# Reshaping a minibinder against ribosomal protein uL18

A tyrosine on a β-strand marked this binding site, with a polar loop and an exposed leucine nearby. The target was large ribosomal subunit protein uL18 from Gammaproteobacteria, and the binder was a helical protein of 74 residues. All structures and binding changes described here were computational predictions, not observations.

Target sequence: MFNNVIKKRQKKIRKKIEKQHENRLTVYKSNKHIYAQLYNFNGTNIITSASTLDKSFKEEIIKQDKQLNKTEKASLVGNILAEKIKAKNIKQVVFDRSGFKFHGRIKAIADSIKKNGIIC

Starting binder: SDEEAERLRQRMEDAIRNGAPSKELIEIAVALMDLPLQINALSPAGRMLHSMILQLMHIIDDVEDREAAEAAHQ

Backbone model:
Amino acid sequence: MFNNVIKKRQKKIRKKIEKQHENRLTVYKSNKHIYAQLYNFNGTNIITSASTLDKSFKEEIIKQDKQLNKTEKASLVGNILAEKIKAKNIKQVVFDRSGFKFHGRIKAIADSIKKNGIIC
Amino acid sequence: SDEEAERLRQRMEDAIRNGAPSKELIEIAVALMDLPLQINALSPAGRMLHSMILQLMHIIDDVEDREAAEAAHQ
Repeated sequence: MFNNVIKKRQKKIRKKIEKQHENRLTVYKSNKHIYAQLYNFNGTNIITSASTLDKSFKEEIIKQDKQLNKTEKASLVGNILAEKIKAKNIKQVVFDRSGFKFHGRIKAIADSIKKNGIIC
Repeated sequence: SDEEAERLRQRMEDAIRNGAPSKELIEIAVALMDLPLQINALSPAGRMLHSMILQLMHIIDDVEDREAAEAAHQ
């Protein structure tokens, strides 16, 4: 019984340490725009990013048959970011929740990343 | 590099002071977002970059609103 408790505690600690070493996703937003950035776990390198300001986003928005609302635009940013993350063979990211609440457009980005097969 | 970040910071300040159009502000914001930084995101330099990008996004909102209002008047 004690050996099982110790093993469960060690597994929780190891998973917490593993999350601390995962690439981190943060989001900056304004009323009209959103920018998502992926950086390494210690913040020393920006790996990739996507935003509503990017040329690639503007190209994708033109392909849409309808006008998108802010939440749908955030979902599109999430899809674009997910493709970039997959292209780098990254399978898991951890949201950095500093300075914002996890709802609305930020949640839309996270949901799009999850739907693309990335553990988030 | 630090030199690229400082050059972009000065370009940002000049553009804001001179009332640059949204297209130019967006180009500066994209350049900041593409900057290959090897700095801690929580370091002073990383926090400055975060602050600059966020500030620009808010300014771009305001300039886009003004440009839309001007176009509607014409």

Each trial altered the template, meaning the best design so far. Target residues are labelled as such; all others belong to the binder.

## 1. I26E+D65E

I26, in helix 2, rested against target L53, while D65, in helix 3, formed a salt bridge with target K32. With both changed to glutamate, predicted binding dropped.

E26 kept its contact and paired with target K58, but E65 only grazed target K32. The lost bridge or the new charge beside a leucine could have been responsible.

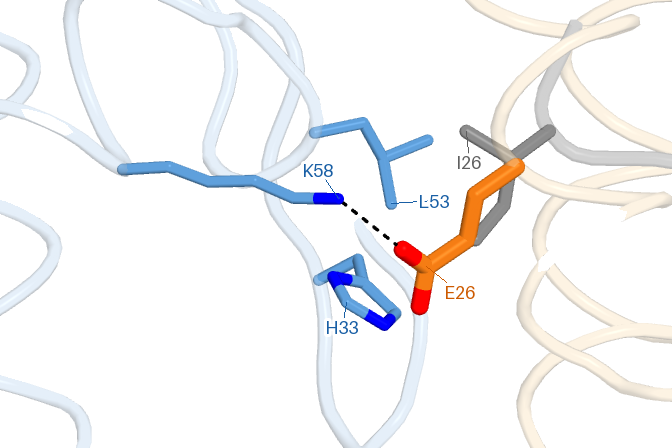
I26E near target H33, L53 and K58, with the old side chain gray, the new one orange and target residues blue. Only one of the repeated predictions is pictured each time, with dashes for its possible hydrogen bonds; a bond that most other predictions lack is treated as absent in the text.

## 2. I39H+D61E

Loop residue I39 brushed target G43, T44 and N45. D61, in helix 3, hydrogen-bonded to target S30 and the backbone of target N31 and K32. All told, the variant was predicted to bind far more weakly.

H39 remained peripheral, while E61 kept those bonds and added one to the backbone of target H33. The contacts did not explain the loss.

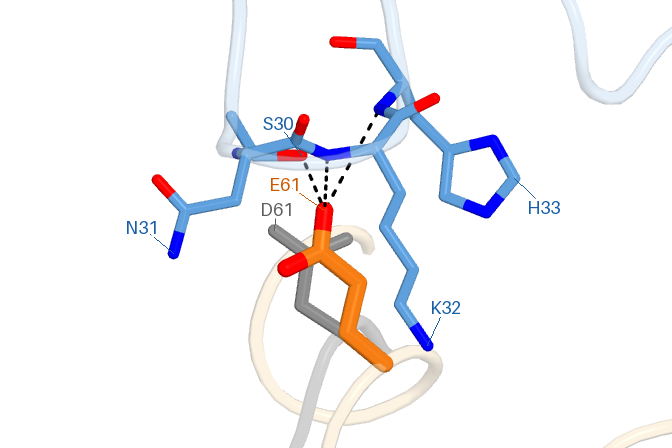
D61E beside target S30, N31, K32 and H33.

## 3. I26Y+L42R

I26 touched target L53, whereas loop residue L42 had no lasting partner. The pair of substitutions appeared beneficial to modelled binding, and the variant became the template.

Y26 reached both target L53 and K58. R42 hydrogen-bonded to the backbone of target N42 and lay against target G43 and T44, while A41 moved its backbone hydrogen bond from target G43 to T44. Longer reach at either position may have helped.

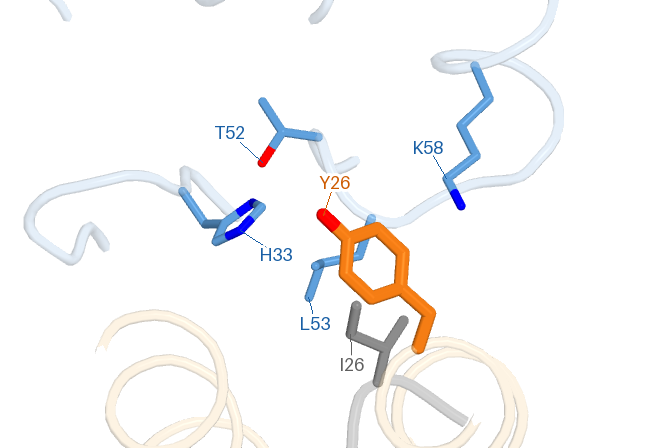
I26Y among target H33, T52, L53 and K58.

## 4. R42V+I53V

R42 held the target's N42–T44 loop, and I53, in helix 3, touched target Y35. Carrying both valines, the modelled complex appeared much less stable than the template's.

Neither valine kept a steady contact, and A41 lost its backbone bond. The shorter side chains probably could not span the gaps.

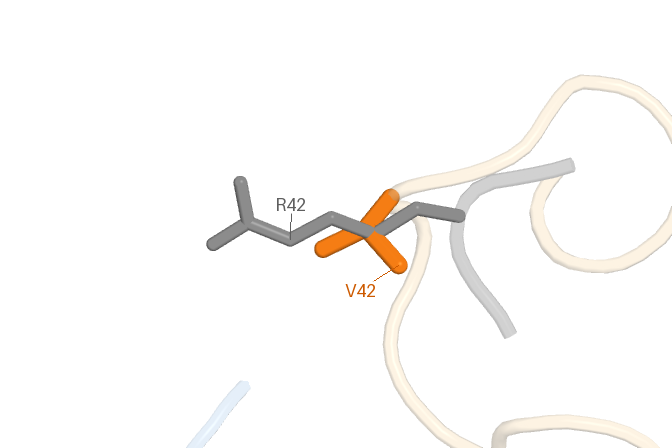
R42V, with the old binder laid onto the new pose and no target residue close enough to draw.

## 5. Y26F+E64Y

Y26 lay against target L53 and K58. E64, in helix 3, touched target K32 and hydrogen-bonded to target H33. With both replaced, computed binding fell sharply.

No reliable binding arrangement emerged, so contacts offered no explanation. Removing a hydroxyl and a carboxylate together left their roles unresolved.

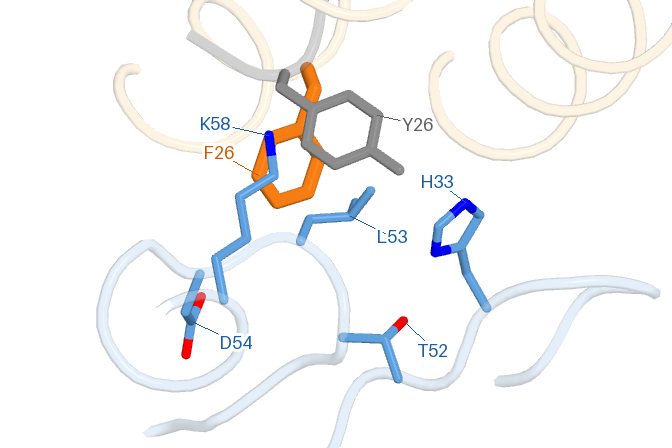
Y26F laid onto the earlier design's pose, near target H33, L53 and K58.

## 6. A41D+D61N

A41 sat against target T44 and I46, bonding backbone to backbone with the former, while D61 engaged the target's S30–K32 loop. Overall, this variant was expected to bind much more weakly.

The binder could not be placed with confidence. A charge beside target I46 may have been costly, as may losing a carboxylate suited to backbone NH groups.

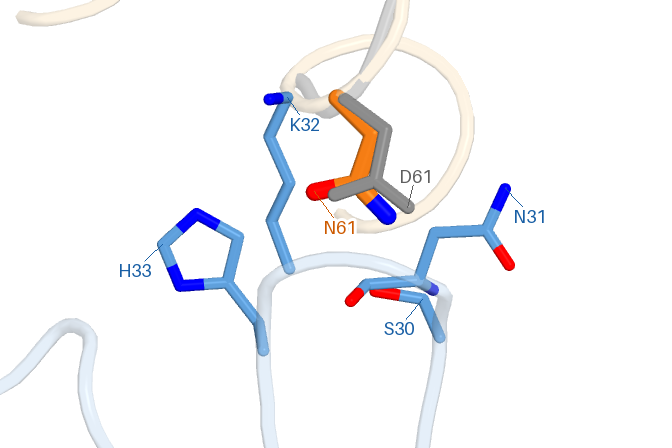
D61N laid onto the earlier design's pose, beside target S30, N31, K32 and H33.

## 7. V30Q

V30, in helix 2, only skimmed target L53 and D54. Glutamine appeared beneficial to predicted binding and was carried into the template.

Q30 hydrogen-bonded to the backbone of target K55. Nearby, A29 gained contact with target L53, and M33 exchanged target S51 for target L53 and D54. The longer, polar side chain likely supplied an attachment that valine could not.

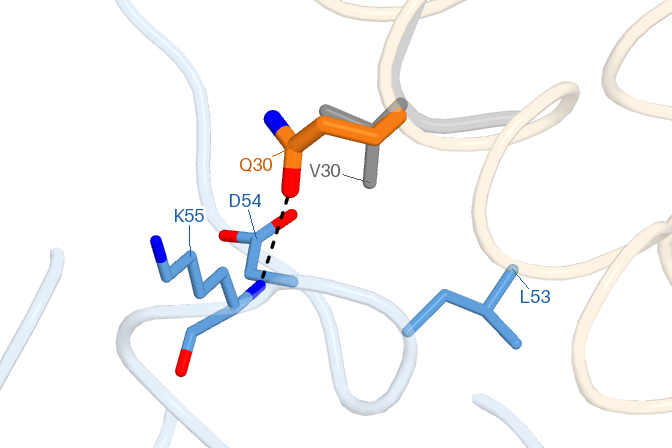
V30Q near target L53, D54 and K55.

## 8. R42T+M57L

R42 engaged the target's N42–T44 loop, and M57, in helix 3, nestled among target K29, S30, H33, I34 and Y35. With these substitutions, the computed complex looked far less stable than the template's.

T42 made no lasting contact, L57 touched target Y28 instead, and the binder shifted. Branched leucine may have fitted poorly where flexible methionine lay, though losing arginine could also have mattered.

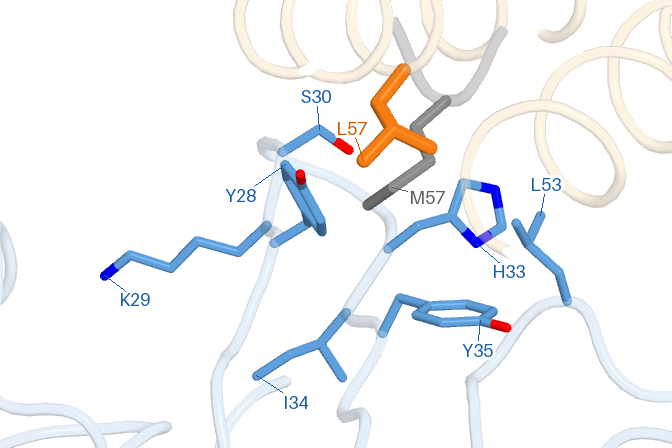
M57L among target Y28, K29, S30, H33, I34 and Y35.

## 9. Y26T

In this template, Y26 hydrogen-bonded to target H33 and lay against target H33, L53 and K58. With threonine there, predicted binding dropped steeply.

T26 retained only target L53, and Q30 lost its bond to target K55. This single substitution suggested that the large ring both made contacts and supported those of its neighbours.

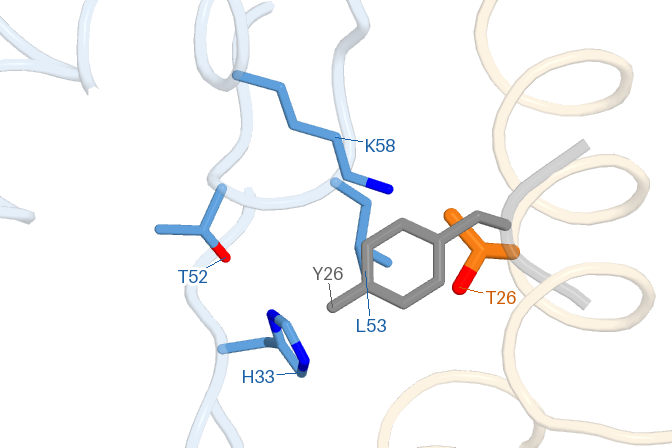
Y26T near target H33, T52, L53 and K58.

## 10. M33F+E64K

M33, in helix 2, touched target Y35, L53 and D54, while E64 met target K32 and H33. All told, the variant bound far more weakly in the model.

Its placement was too uncertain to interpret. Crowding by a rigid ring and repulsion from target K32 were both plausible causes.

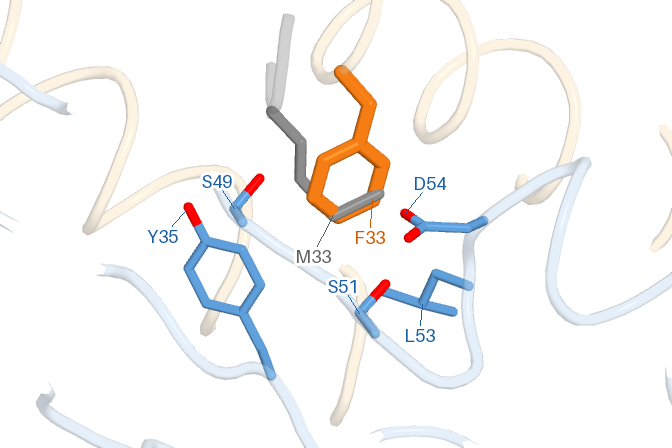
M33F near target Y35, S51, L53 and D54.

## 11. I16V+Y26T

I16, in helix 1, had no steady contact with the target; Y26 spanned target H33, L53 and K58. The combination appeared strongly detrimental to predicted binding.

V16 stayed out of contact, and T26 again kept only target L53. Given trial 9, losing tyrosine was probably sufficient to explain the result.

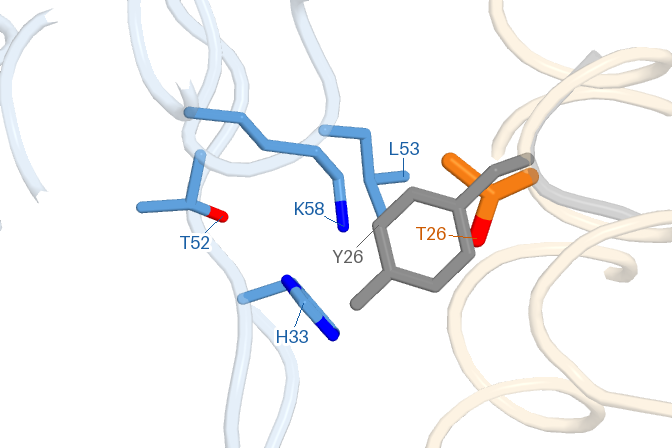
Y26T beside target H33, T52, L53 and K58.

## 12. L37I

L37, in helix 2, leaned on target I46 and T48. Carrying isoleucine, the modelled complex appeared much less stable than the template's.

I37 lost both contacts, and A41 and R42 no longer rested on target T44. Because these side chains are isomers, shape was the likely cause: isoleucine branches closer to the backbone.

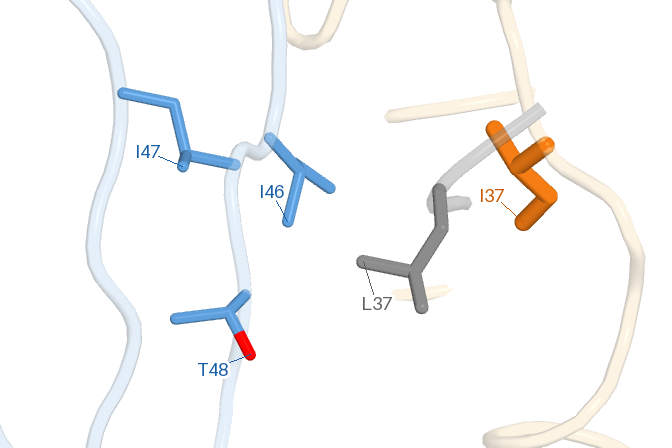
L37I near target I46, I47 and T48.

## 13. H50Q+M52L

In helix 3, H50 lay against target Y28, while M52 had no regular partner. With both substituted, predicted binding rose, and this design became the template.

Q50 hydrogen-bonded to target Q37, M33 regained target S51, and A41 touched target Y39. L52 made no steady contact. Pairing the glutamine amides was a plausible benefit, but neither substitution was tested alone.

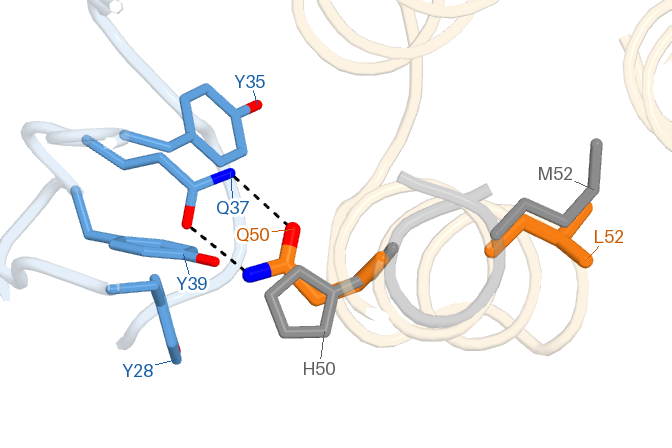
H50Q+M52L with target Y28, Y35, Q37 and Y39.

## 14. I39L+M57Y

I39 grazed target T44, and M57 sat among target K29, S30 and H33–Y35. On balance, the variant was predicted to bind far more weakly.

L39 reached target Y39, while Y57 touched target Y28 and Y35 and hydrogen-bonded to target Q37. However, the binder moved, breaking the bonds from Y26 to target H33 and from Q30 to target K55. Like leucine, tyrosine may not have fitted methionine's niche.

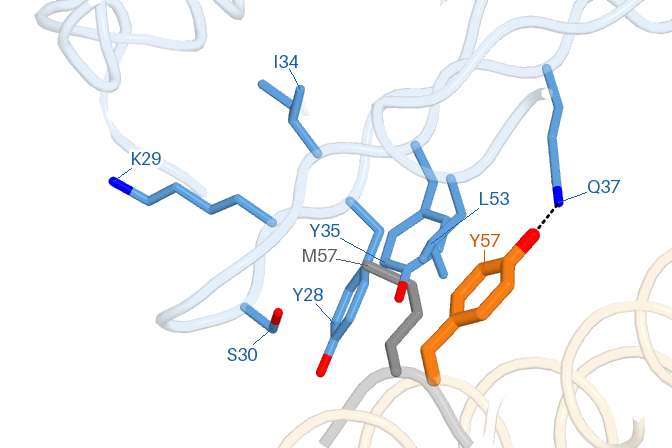
M57Y among target Y28, K29, S30, I34, Y35 and Q37.

## 15. M57N+D61Y

M57 and D61, a helical turn apart, together covered the target's K29–Y35 stretch. Replacing them appeared highly detrimental to computed binding.

No dependable complex was found. Asparagine offered less nonpolar surface and tyrosine replaced a compact charge with bulk, so either could have disrupted the fit.

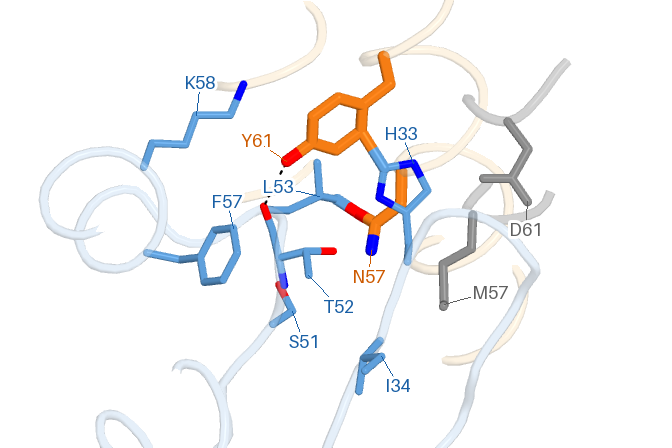
M57N+D61Y with target H33, I34, S51, T52, L53, F57 and K58.

## 16. A29Y

A29, in helix 2, made only glancing contact with target L53. With tyrosine there, the predicted complex looked far less stable than the template's.

Y29 touched target L53 and hydrogen-bonded to target D54, but Y26, Q30 and M33 each lost an interaction. The ring probably displaced contacts worth more than those it added.

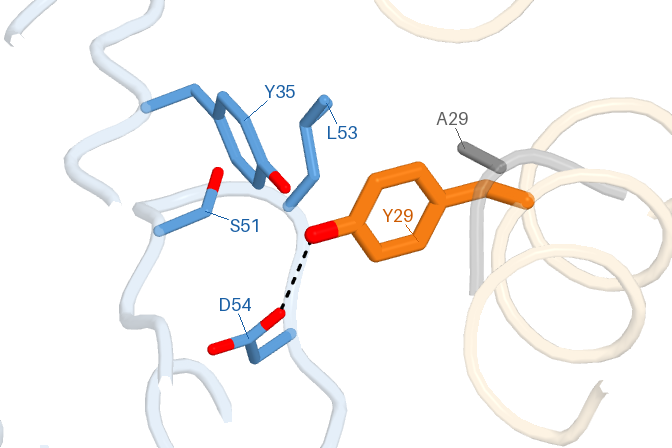
A29Y near target Y35, S51, L53 and D54.

## 17. D65E

D65 formed a salt bridge with target K32. With glutamate in its place, predicted binding held about steady, and the template was retained.

E65 scarcely met target K32, suggesting that the bridge contributed little. That pointed to I26E as the likelier liability in trial 1, although the template had since changed.

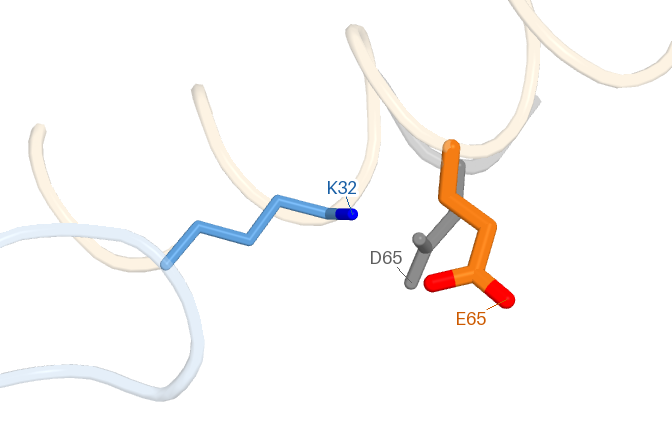
D65E beside target K32.

## The resulting design

The best design came from trial 13 and carried I26Y+V30Q+L42R+H50Q+M52L. It was predicted to bind far better than the starting binder, with a confidently modelled interface.

Final binder: SDEEAERLRQRMEDAIRNGAPSKELYEIAQALMDLPLQINARSPAGRMLQSLILQLMHIIDDVEDREAAEAAHQ

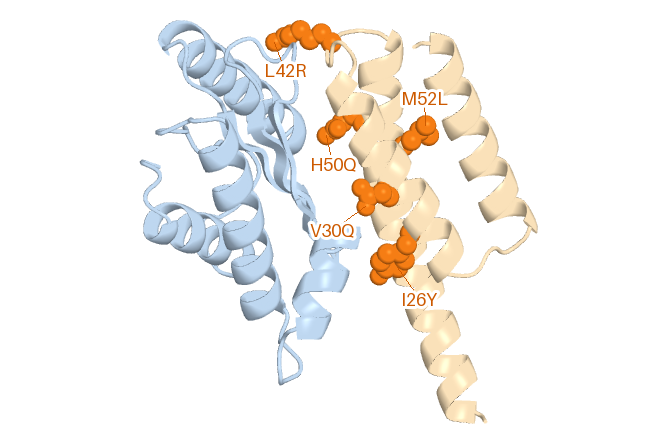
The final complex, with the target pale blue, the binder pale orange and side chains that differ from the start as orange spheres.

## What this target wanted

Along helix 3, the predictions favored flexible, nonpolar M57 beside target Y35, with compact, acidic D61 and then E64 facing the target's S30–H33 loop. Q50 offered an amide to target Q37, and in the binder's loop, long R42 reached the backbone of target N42. These preferences, like that for flexible M33, rested on paired substitutions and remained tentative.

Single substitutions gave clearer evidence in helix 2. There the predictions favored a hydrogen-bonding aromatic at 26, a polar side chain at 30 long enough to reach the backbone of target K55, and leucine at 37 against target I46 and T48.

The predictions disfavored bulk at 29, threonine at 26 and isoleucine at 37, along with every pair that shortened R42 or replaced M57, D61 or E64. New contacts did not compensate when they came at the expense of those made by Y26 and Q30.